Q: What is the target?

A: A RelE/ParE family toxin from a type II toxin-antitoxin system of Pseudomonadaceae. The binder is a nanobody.

Q: The sequences are these.

Target: MSKSIRLRPEVEAELEAAIDWYEACAPGLGSDFIRAVEASLASIERNPEYYQIVFDTARRALLRRFPYALIYSIEPDAIVIVACLHTRQNPDRWQQRVE

Starting nanobody: QVQLQESGGGLVQAGDSLRLSCAASGRTISKSSMGWFRQAPGKEREFVAASLYLSRYADSVKGRFTISRNNAKNTVYLQMNSLKPEDTAVYYCVATGEGGSRLDVGEGEYDYWGQGTQVTVSS

In silico complex, binder last:
């Protein structure tokens, strides 16, 4: 039985910023980014322990086609997405969100 | 094959709240994006909201409308708060097939459409 996915508020803001950035780059690119995020979330929901741990209990799933990653932790009641950040960003920006 | 049935429409006054429901039948839709479009008289259909893992909203409804899902019941809901006369429209429930486009605002990305439910907001 799969756990439900829950996004932290920081992730909602990060996703919105990335979507807006890509849509400004080219029409429809923001939609492509959304599709990549949704595909990765589906993969995480199907097999949350598949991706390797990268800090404490946090795991990282890379997006297809885009240089972004979803950072998540598995909690007793939910899979919590703690970050969606560009792969070149400093990991300090999200590590304190892992608890 | 998915069939969508909307309910919960009606006549309300400005400032009121209303909750639309959309039940899906035919197969489980837990992996399908579901959402809402609306069409006011004399206007083109416009995107309102959609949900799968993420939720997206039209700018005109952000902060007032909330989309939610009950996958066990194959049902999506649209909680509409602080209604305005401009929200008056026929509201259509929409869904993608599995593997289709997800949360896009274009109506062509949704394979399944309900028959619509009327929401009328009087001033």
């Amino acid at each position: 039985m799969s756990k439900s996915i829950r996004l932290r508020p920081e992730v909602e803001a990060e996703l919105e910023a990335a979507i807006d950035w890509y849509e400004a780059c080219a029409p429809g690119l923001g939609s492509d980014f959304i599709r990549a995020v949704e595909a990765s979330l589906a993969s995480i929901e199907r097999n949350p322990e598949y991706y390797q741990i990268v800090f404490d209990t946090a795991r990282r799933a890379l997006l297809r086609r885009f240089p972004y990653a979803l950072i998540y932790s598995i909690e007793p009641d939910a899979i919590v997405i703690v970050a969606c950040l560009h792969t070149r960003q400093n990991p300090d920006r999200w590590q304190q969100r892992v608890e | 094959q998915v069939q969508l049935q909307e309910s919960g429409g009606g006549l309300v006054q400005a400032g009121d709240s209303l909750r639309l429901s959309c039940a899906a039948s035919g197969r489980t839709i837990s992996k399908s994006s579901m959402g809402w479009f609306r069409q006011a008289p004399g206007k083109e259909r416009e995107f309102v909201a959609a949900s799968l893992y993420l939720s997206r909203y039209a700018d005109s409804v952000k902060g007032r409308f909330t989309i939610s899902r009950n996958n066990a019941k194959n049902t999506v809901y649209l909680q509409m708060n602080s209604l305005k006369p401009e929200d008056t429209a026929v509201y259509y429930c929409v869904a993608t097939g599995e593997g289709g486009s997800r949360l896009d605002v274009g109506e062509g990305e949704y394979d399944y459409w309900g028959q619509g439910t009327q929401v009328t907001v009087s001033s």

Where is the site?

A: Mostly on the target's helices, across E12 to D20 and S31 to E45, plus strand residues I5 and L7. Both chains are numbered sequentially. All structures and binding outcomes here are computed, not measured, and may be mistaken.

Q: Round one is K31R in CDR1, where the lysine forms a salt bridge with target E45. What happens?

A: It ranks worse than the start and cannot be placed reliably. Arginine keeps the charge, so the loss has no obvious explanation.

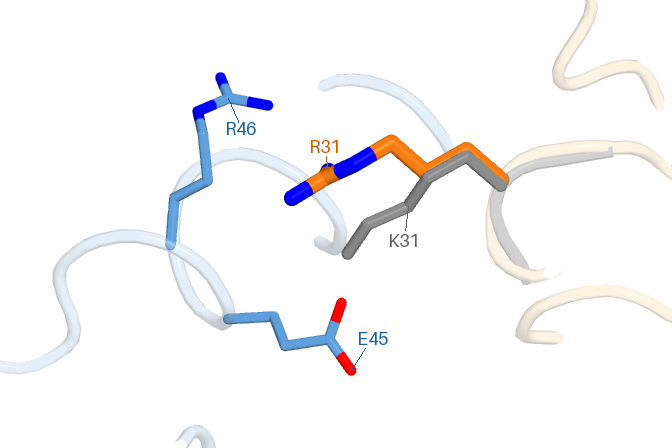
K31R laid onto the earlier pose near target E45 and R46, with the old side chain gray, the new orange and target residues blue. The close-ups each come from a single predicted structure, whose polar contacts are dashed; the discussion ignores those that don't recur across predictions.

Q: What about L52I+L103G+D104A? L52 in CDR2 touches target E38, while in CDR3, L103 touches I34 and D104 hydrogen-bonds to S31.

A: The trio comes out behind in the prediction, with its placement uncertain. Stripping two contacting side chains may hurt, but no single swap can be blamed.

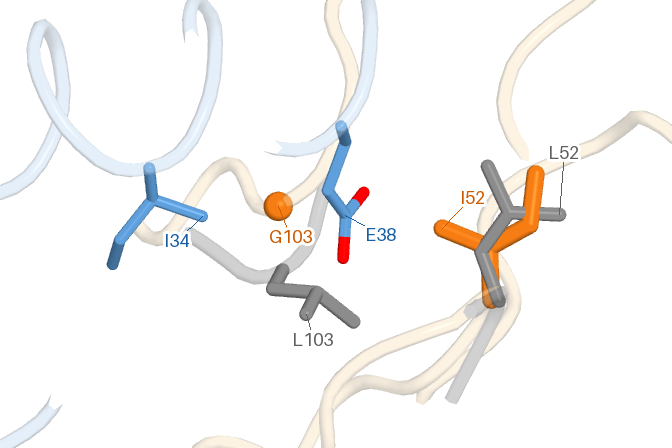
L103G and L52I with target I34 and E38.

Q: And R102E, at a CDR3 position with no steady target contact?

A: It is predicted to be deleterious and yields no dependable pose. The new acid may be repelled by nearby target E38.

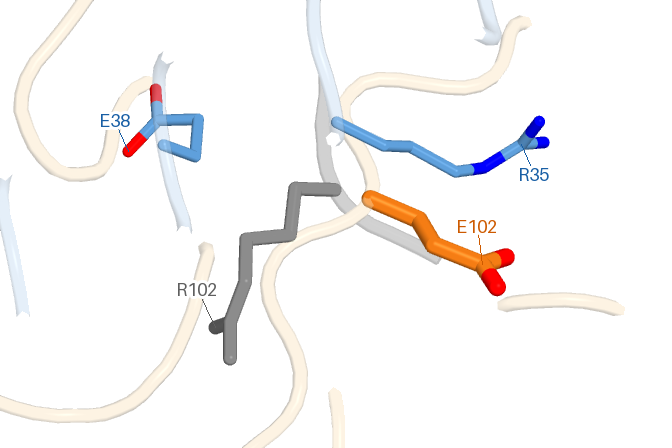
R102E with target R35 and E38.

Q: Next is L54F+R56L+R102L. In CDR2, L54 touches target L7, L15, V37, E38 and L41, with a backbone hydrogen bond to E38, and R56 touches I34. R102 has no steady partner.

A: This ranks better and becomes the incumbent. F54 rests against L15, V37 and L41, and L56 against I34. Target E38 trades its CDR2 contacts for hydrogen bonds with binder S101 and the L102 backbone, while L103 adds target S31 and R35. Nonpolar side chains plausibly suit this greasy patch, though the swaps cannot be credited separately.

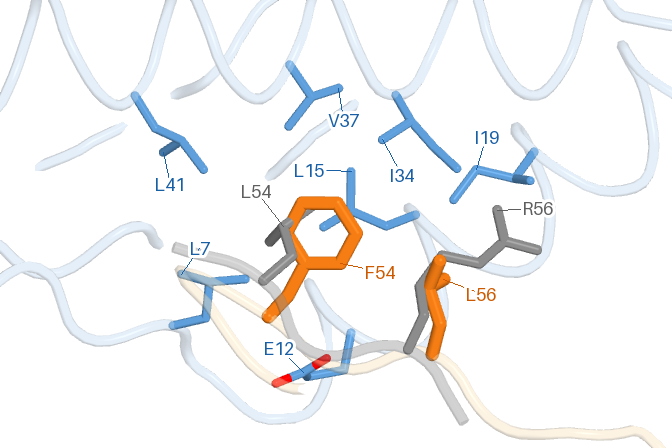
L54F and R56L with target L15, I34, V37, L41 and neighbors.

Q: How does S101T fare, given that this CDR3 serine hydrogen-bonds to target E38?

A: It is predicted to be neutral, so the incumbent stays. T101 only grazes E38, and binder L103 loses its contacts, while F54 gains target L7. The serine's bond appears dispensable.

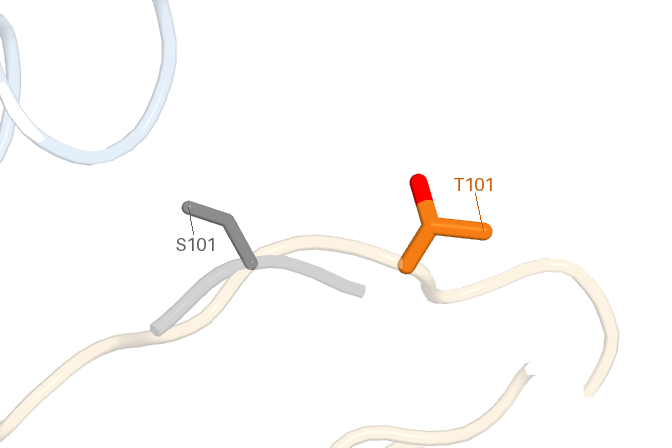
S101T, with the old binder laid onto the new pose and no target residue close enough to draw.

Q: What of F54W, where the phenylalanine meets target L15, V37 and L41?

A: It ranks about level and is not kept. Tryptophan also reaches E12, I34 and E38, but binder L56 loses I34. The larger ring seems to fit without adding any net benefit.

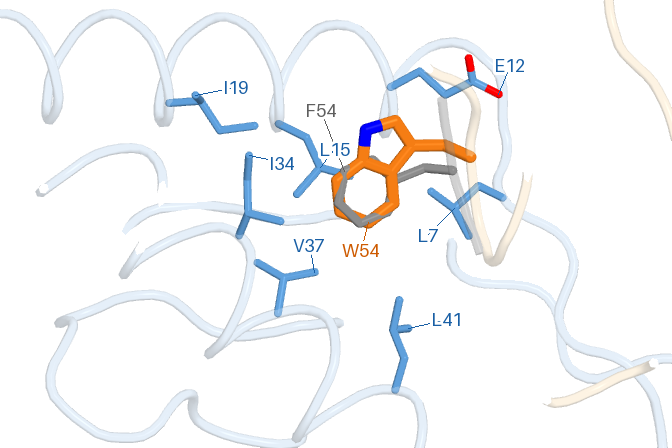
F54W with target E12, L15, I34, V37, L41 and neighbors.

Q: Take F54Y+S101G+L102W. F54 has those same nonpolar partners, and S101 and the L102 backbone bond to target E38.

A: The variant is expected to be a weaker binder, and its pose is unresolved. A buried hydroxyl, a more flexible loop or the bulk at 102 could each be responsible.

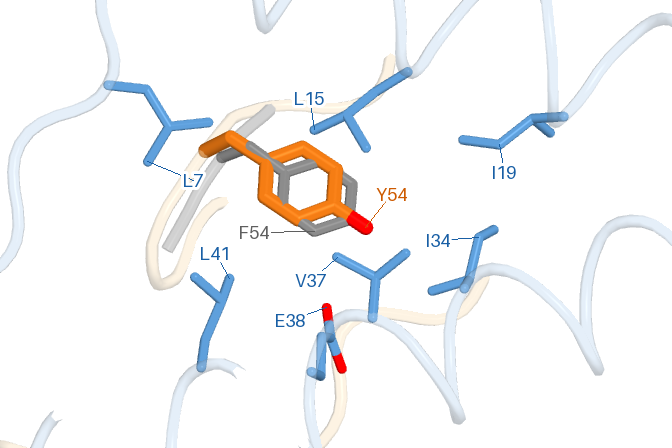
F54Y with target L15, V37, E38, L41 and neighbors.

Q: And Y53S+F54M+L103I? Y53 in CDR2 touches target I5 and L41 and hydrogen-bonds to E45. F54 meets L15, V37 and L41, and L103 meets S31, I34 and R35.

A: It ranks far worse, with no trustworthy placement. Losing two neighboring aromatic rings may be costly, but this round cannot apportion the damage.

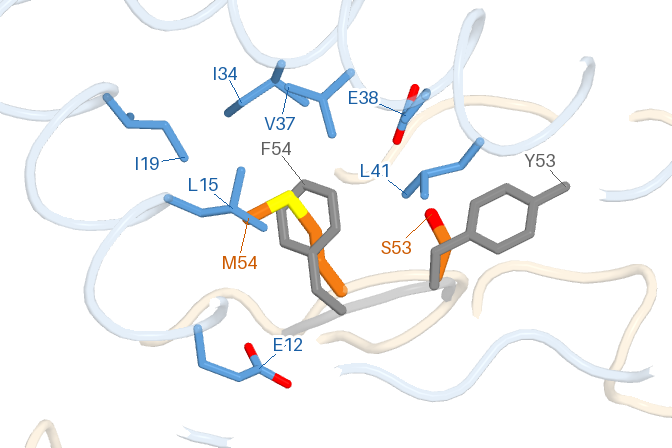
F54M and Y53S laid onto the earlier pose, near target L15, V37, E38 and L41.

Q: In the incumbent, K31 only brushes target E45. What does K31H do?

A: The prediction is essentially unchanged, and lysine stays. Histidine hydrogen-bonds to E45, but that contact apparently adds little.

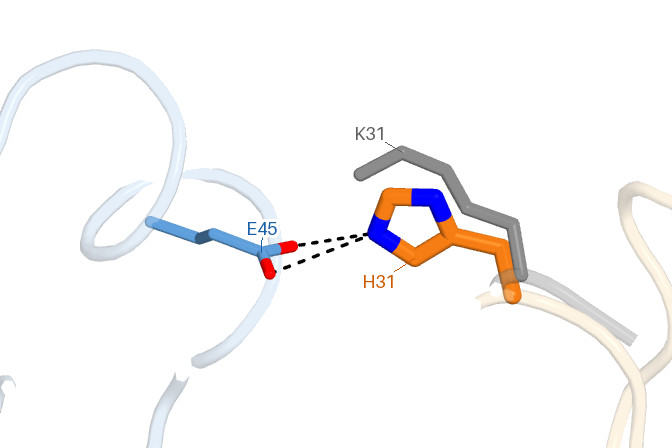
K31H with target E45.

Q: Y53L replaces the tyrosine that touches target I5 and L41 and bonds to E45. The result?

A: It comes out far behind in the prediction and finds no convincing pose. Leucine is hydrophobic but lacks the flat ring and hydroxyl, so greasiness alone seems insufficient.

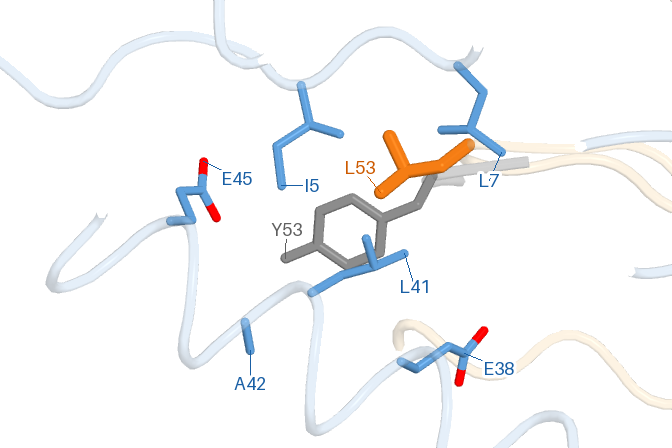
Y53L with target I5, L41, E45 and neighbors.

Q: And Y53S alone, from that same tyrosine?

A: A much weaker binder is expected, again without a clear placement. Serine has a hydroxyl but is probably too short to reach E45 or cover I5 and L41. This swap by itself is enough for a large drop like that of round eight.

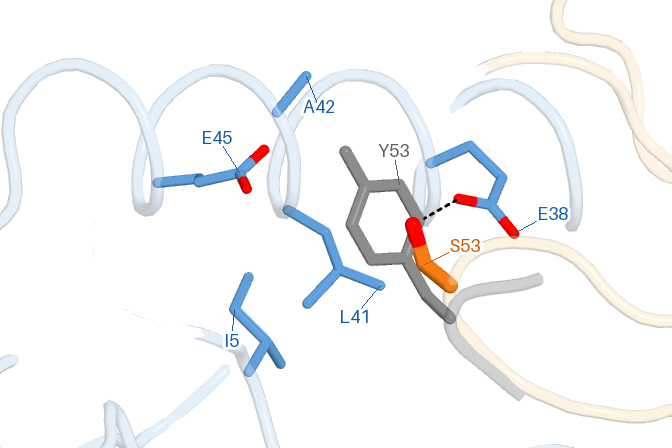
Y53S with target I5, L41, E45 and neighbors.

Q: What about L103V, where the leucine lies against target S31, I34 and R35?

A: It is predicted to be beneficial and becomes the incumbent. Valine keeps all three contacts, and binder framework residue K62 gains a salt bridge with target D20. The shorter side chain may let the nanobody settle more snugly.

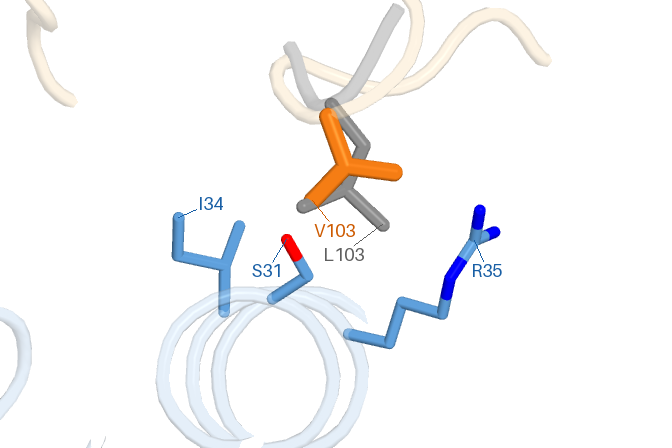
L103V with target S31, I34 and R35.

Q: G106L changes a CDR3 glycine with no steady target contact. How does it do?

A: It comes out far ahead in the prediction and is carried forward. Leucine only just reaches target S31, too little to explain the gain. Replacing a flexible glycine might steady the loop.

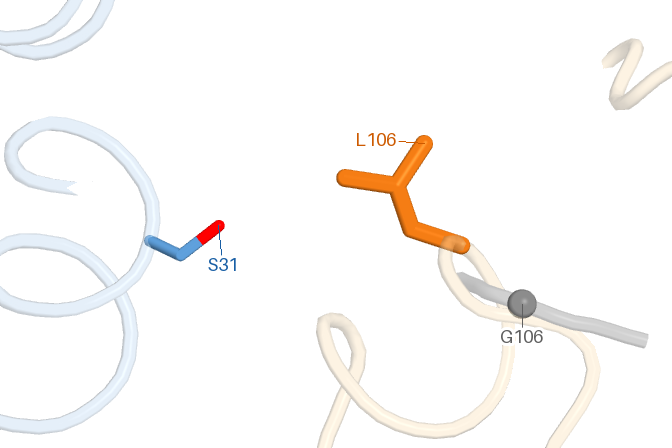
G106L near target S31, with the old binder laid onto the new pose.

Q: What happens with F54E, at the ring that meets target L15, V37 and L41?

A: It is predicted to be strongly deleterious, and the pose becomes uncertain. Burying a charge among nonpolar side chains is probably expensive.

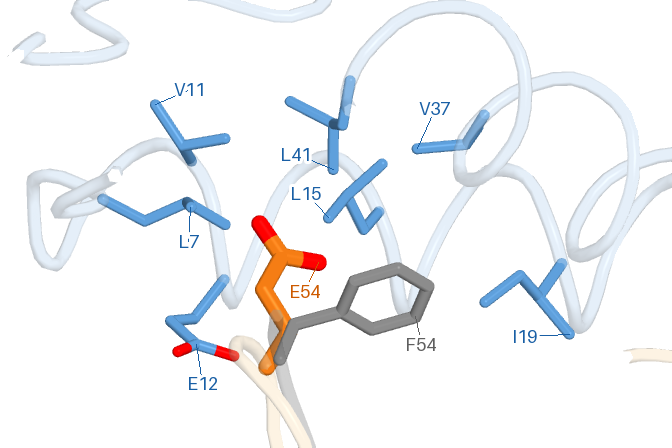
F54E laid onto the earlier pose, near target L15, V37, L41 and neighbors.

Q: And L102Y, where the leucine's backbone hydrogen-bonds to target E38?

A: It ranks far worse. Tyrosine touches I34 and E38, and elsewhere binder Y53 gains E38, F54 gains L7 and E107 pairs with R35. However, the backbone bond and the K62 bridge to D20 disappear. The ring may push the nanobody out of position, despite the added contacts.

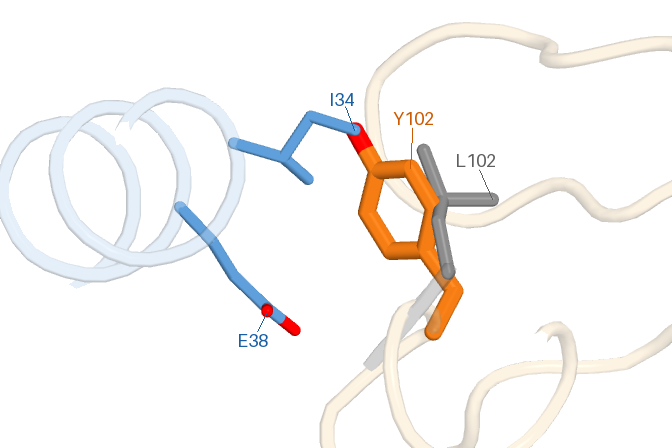
L102Y with target I34 and E38.

Q: How about V103K, where the valine touches target S31, I34 and R35?

A: The prediction puts it far behind. Lysine keeps S31 and R35 but loses I34, while binder Y53 gains target A42. Its positive charge sits close to R35, so repulsion and lost nonpolar contact are likely causes.

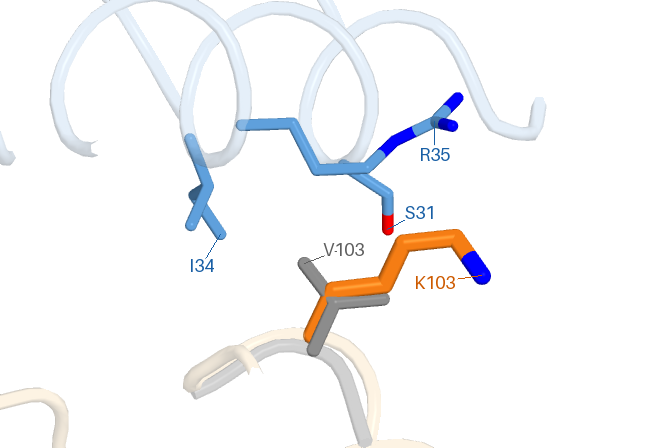
V103K with target S31, I34 and R35.

Q: Which design is best overall?

A: The one carrying L54F+R56L+R102L+L103V+G106L. It ranks far better than the start, and its interface is predicted with confidence.

Final nanobody: QVQLQESGGGLVQAGDSLRLSCAASGRTISKSSMGWFRQAPGKEREFVAASLYFSLYADSVKGRFTISRNNAKNTVYLQMNSLKPEDTAVYYCVATGEGGSLVDVLEGEYDYWGQGTQVTVSS

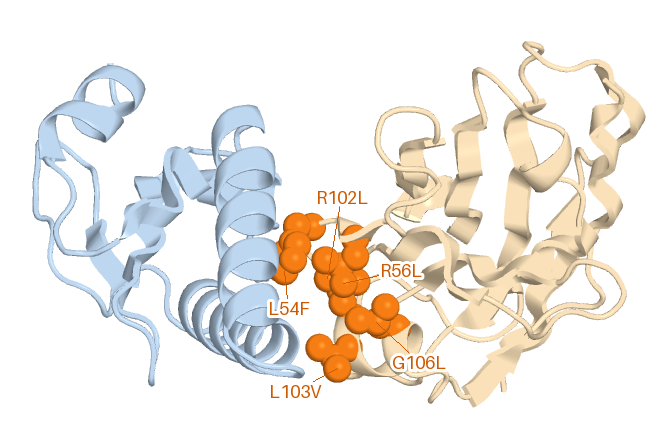
The final complex, with the target pale blue, the binder pale orange and side chains that differ from the start as orange spheres.

Q: What does this target want from a binder?

A: In CDR2, the predictions favor tyrosine at 53, covering target I5 and L41 while bonding to E45, and phenylalanine or tryptophan at 54 against L15, V37 and L41. Leucine at 56 meets I34, though its contribution is never isolated.

In CDR3, they favor a compact nonpolar valine at 103 against target S31, I34 and R35, leucine over glycine at 106, and leucine at 102, whose backbone joins S101 in bonding to E38. Salt bridges complete the modelled interface, from binder K62 to target E16 and D20, and from binder D104 to target R35.

The predictions disfavor leucine or serine at 53, an acid at 54 or 102, tyrosine at 102, arginine at 31, and a positive charge at 103 beside target R35.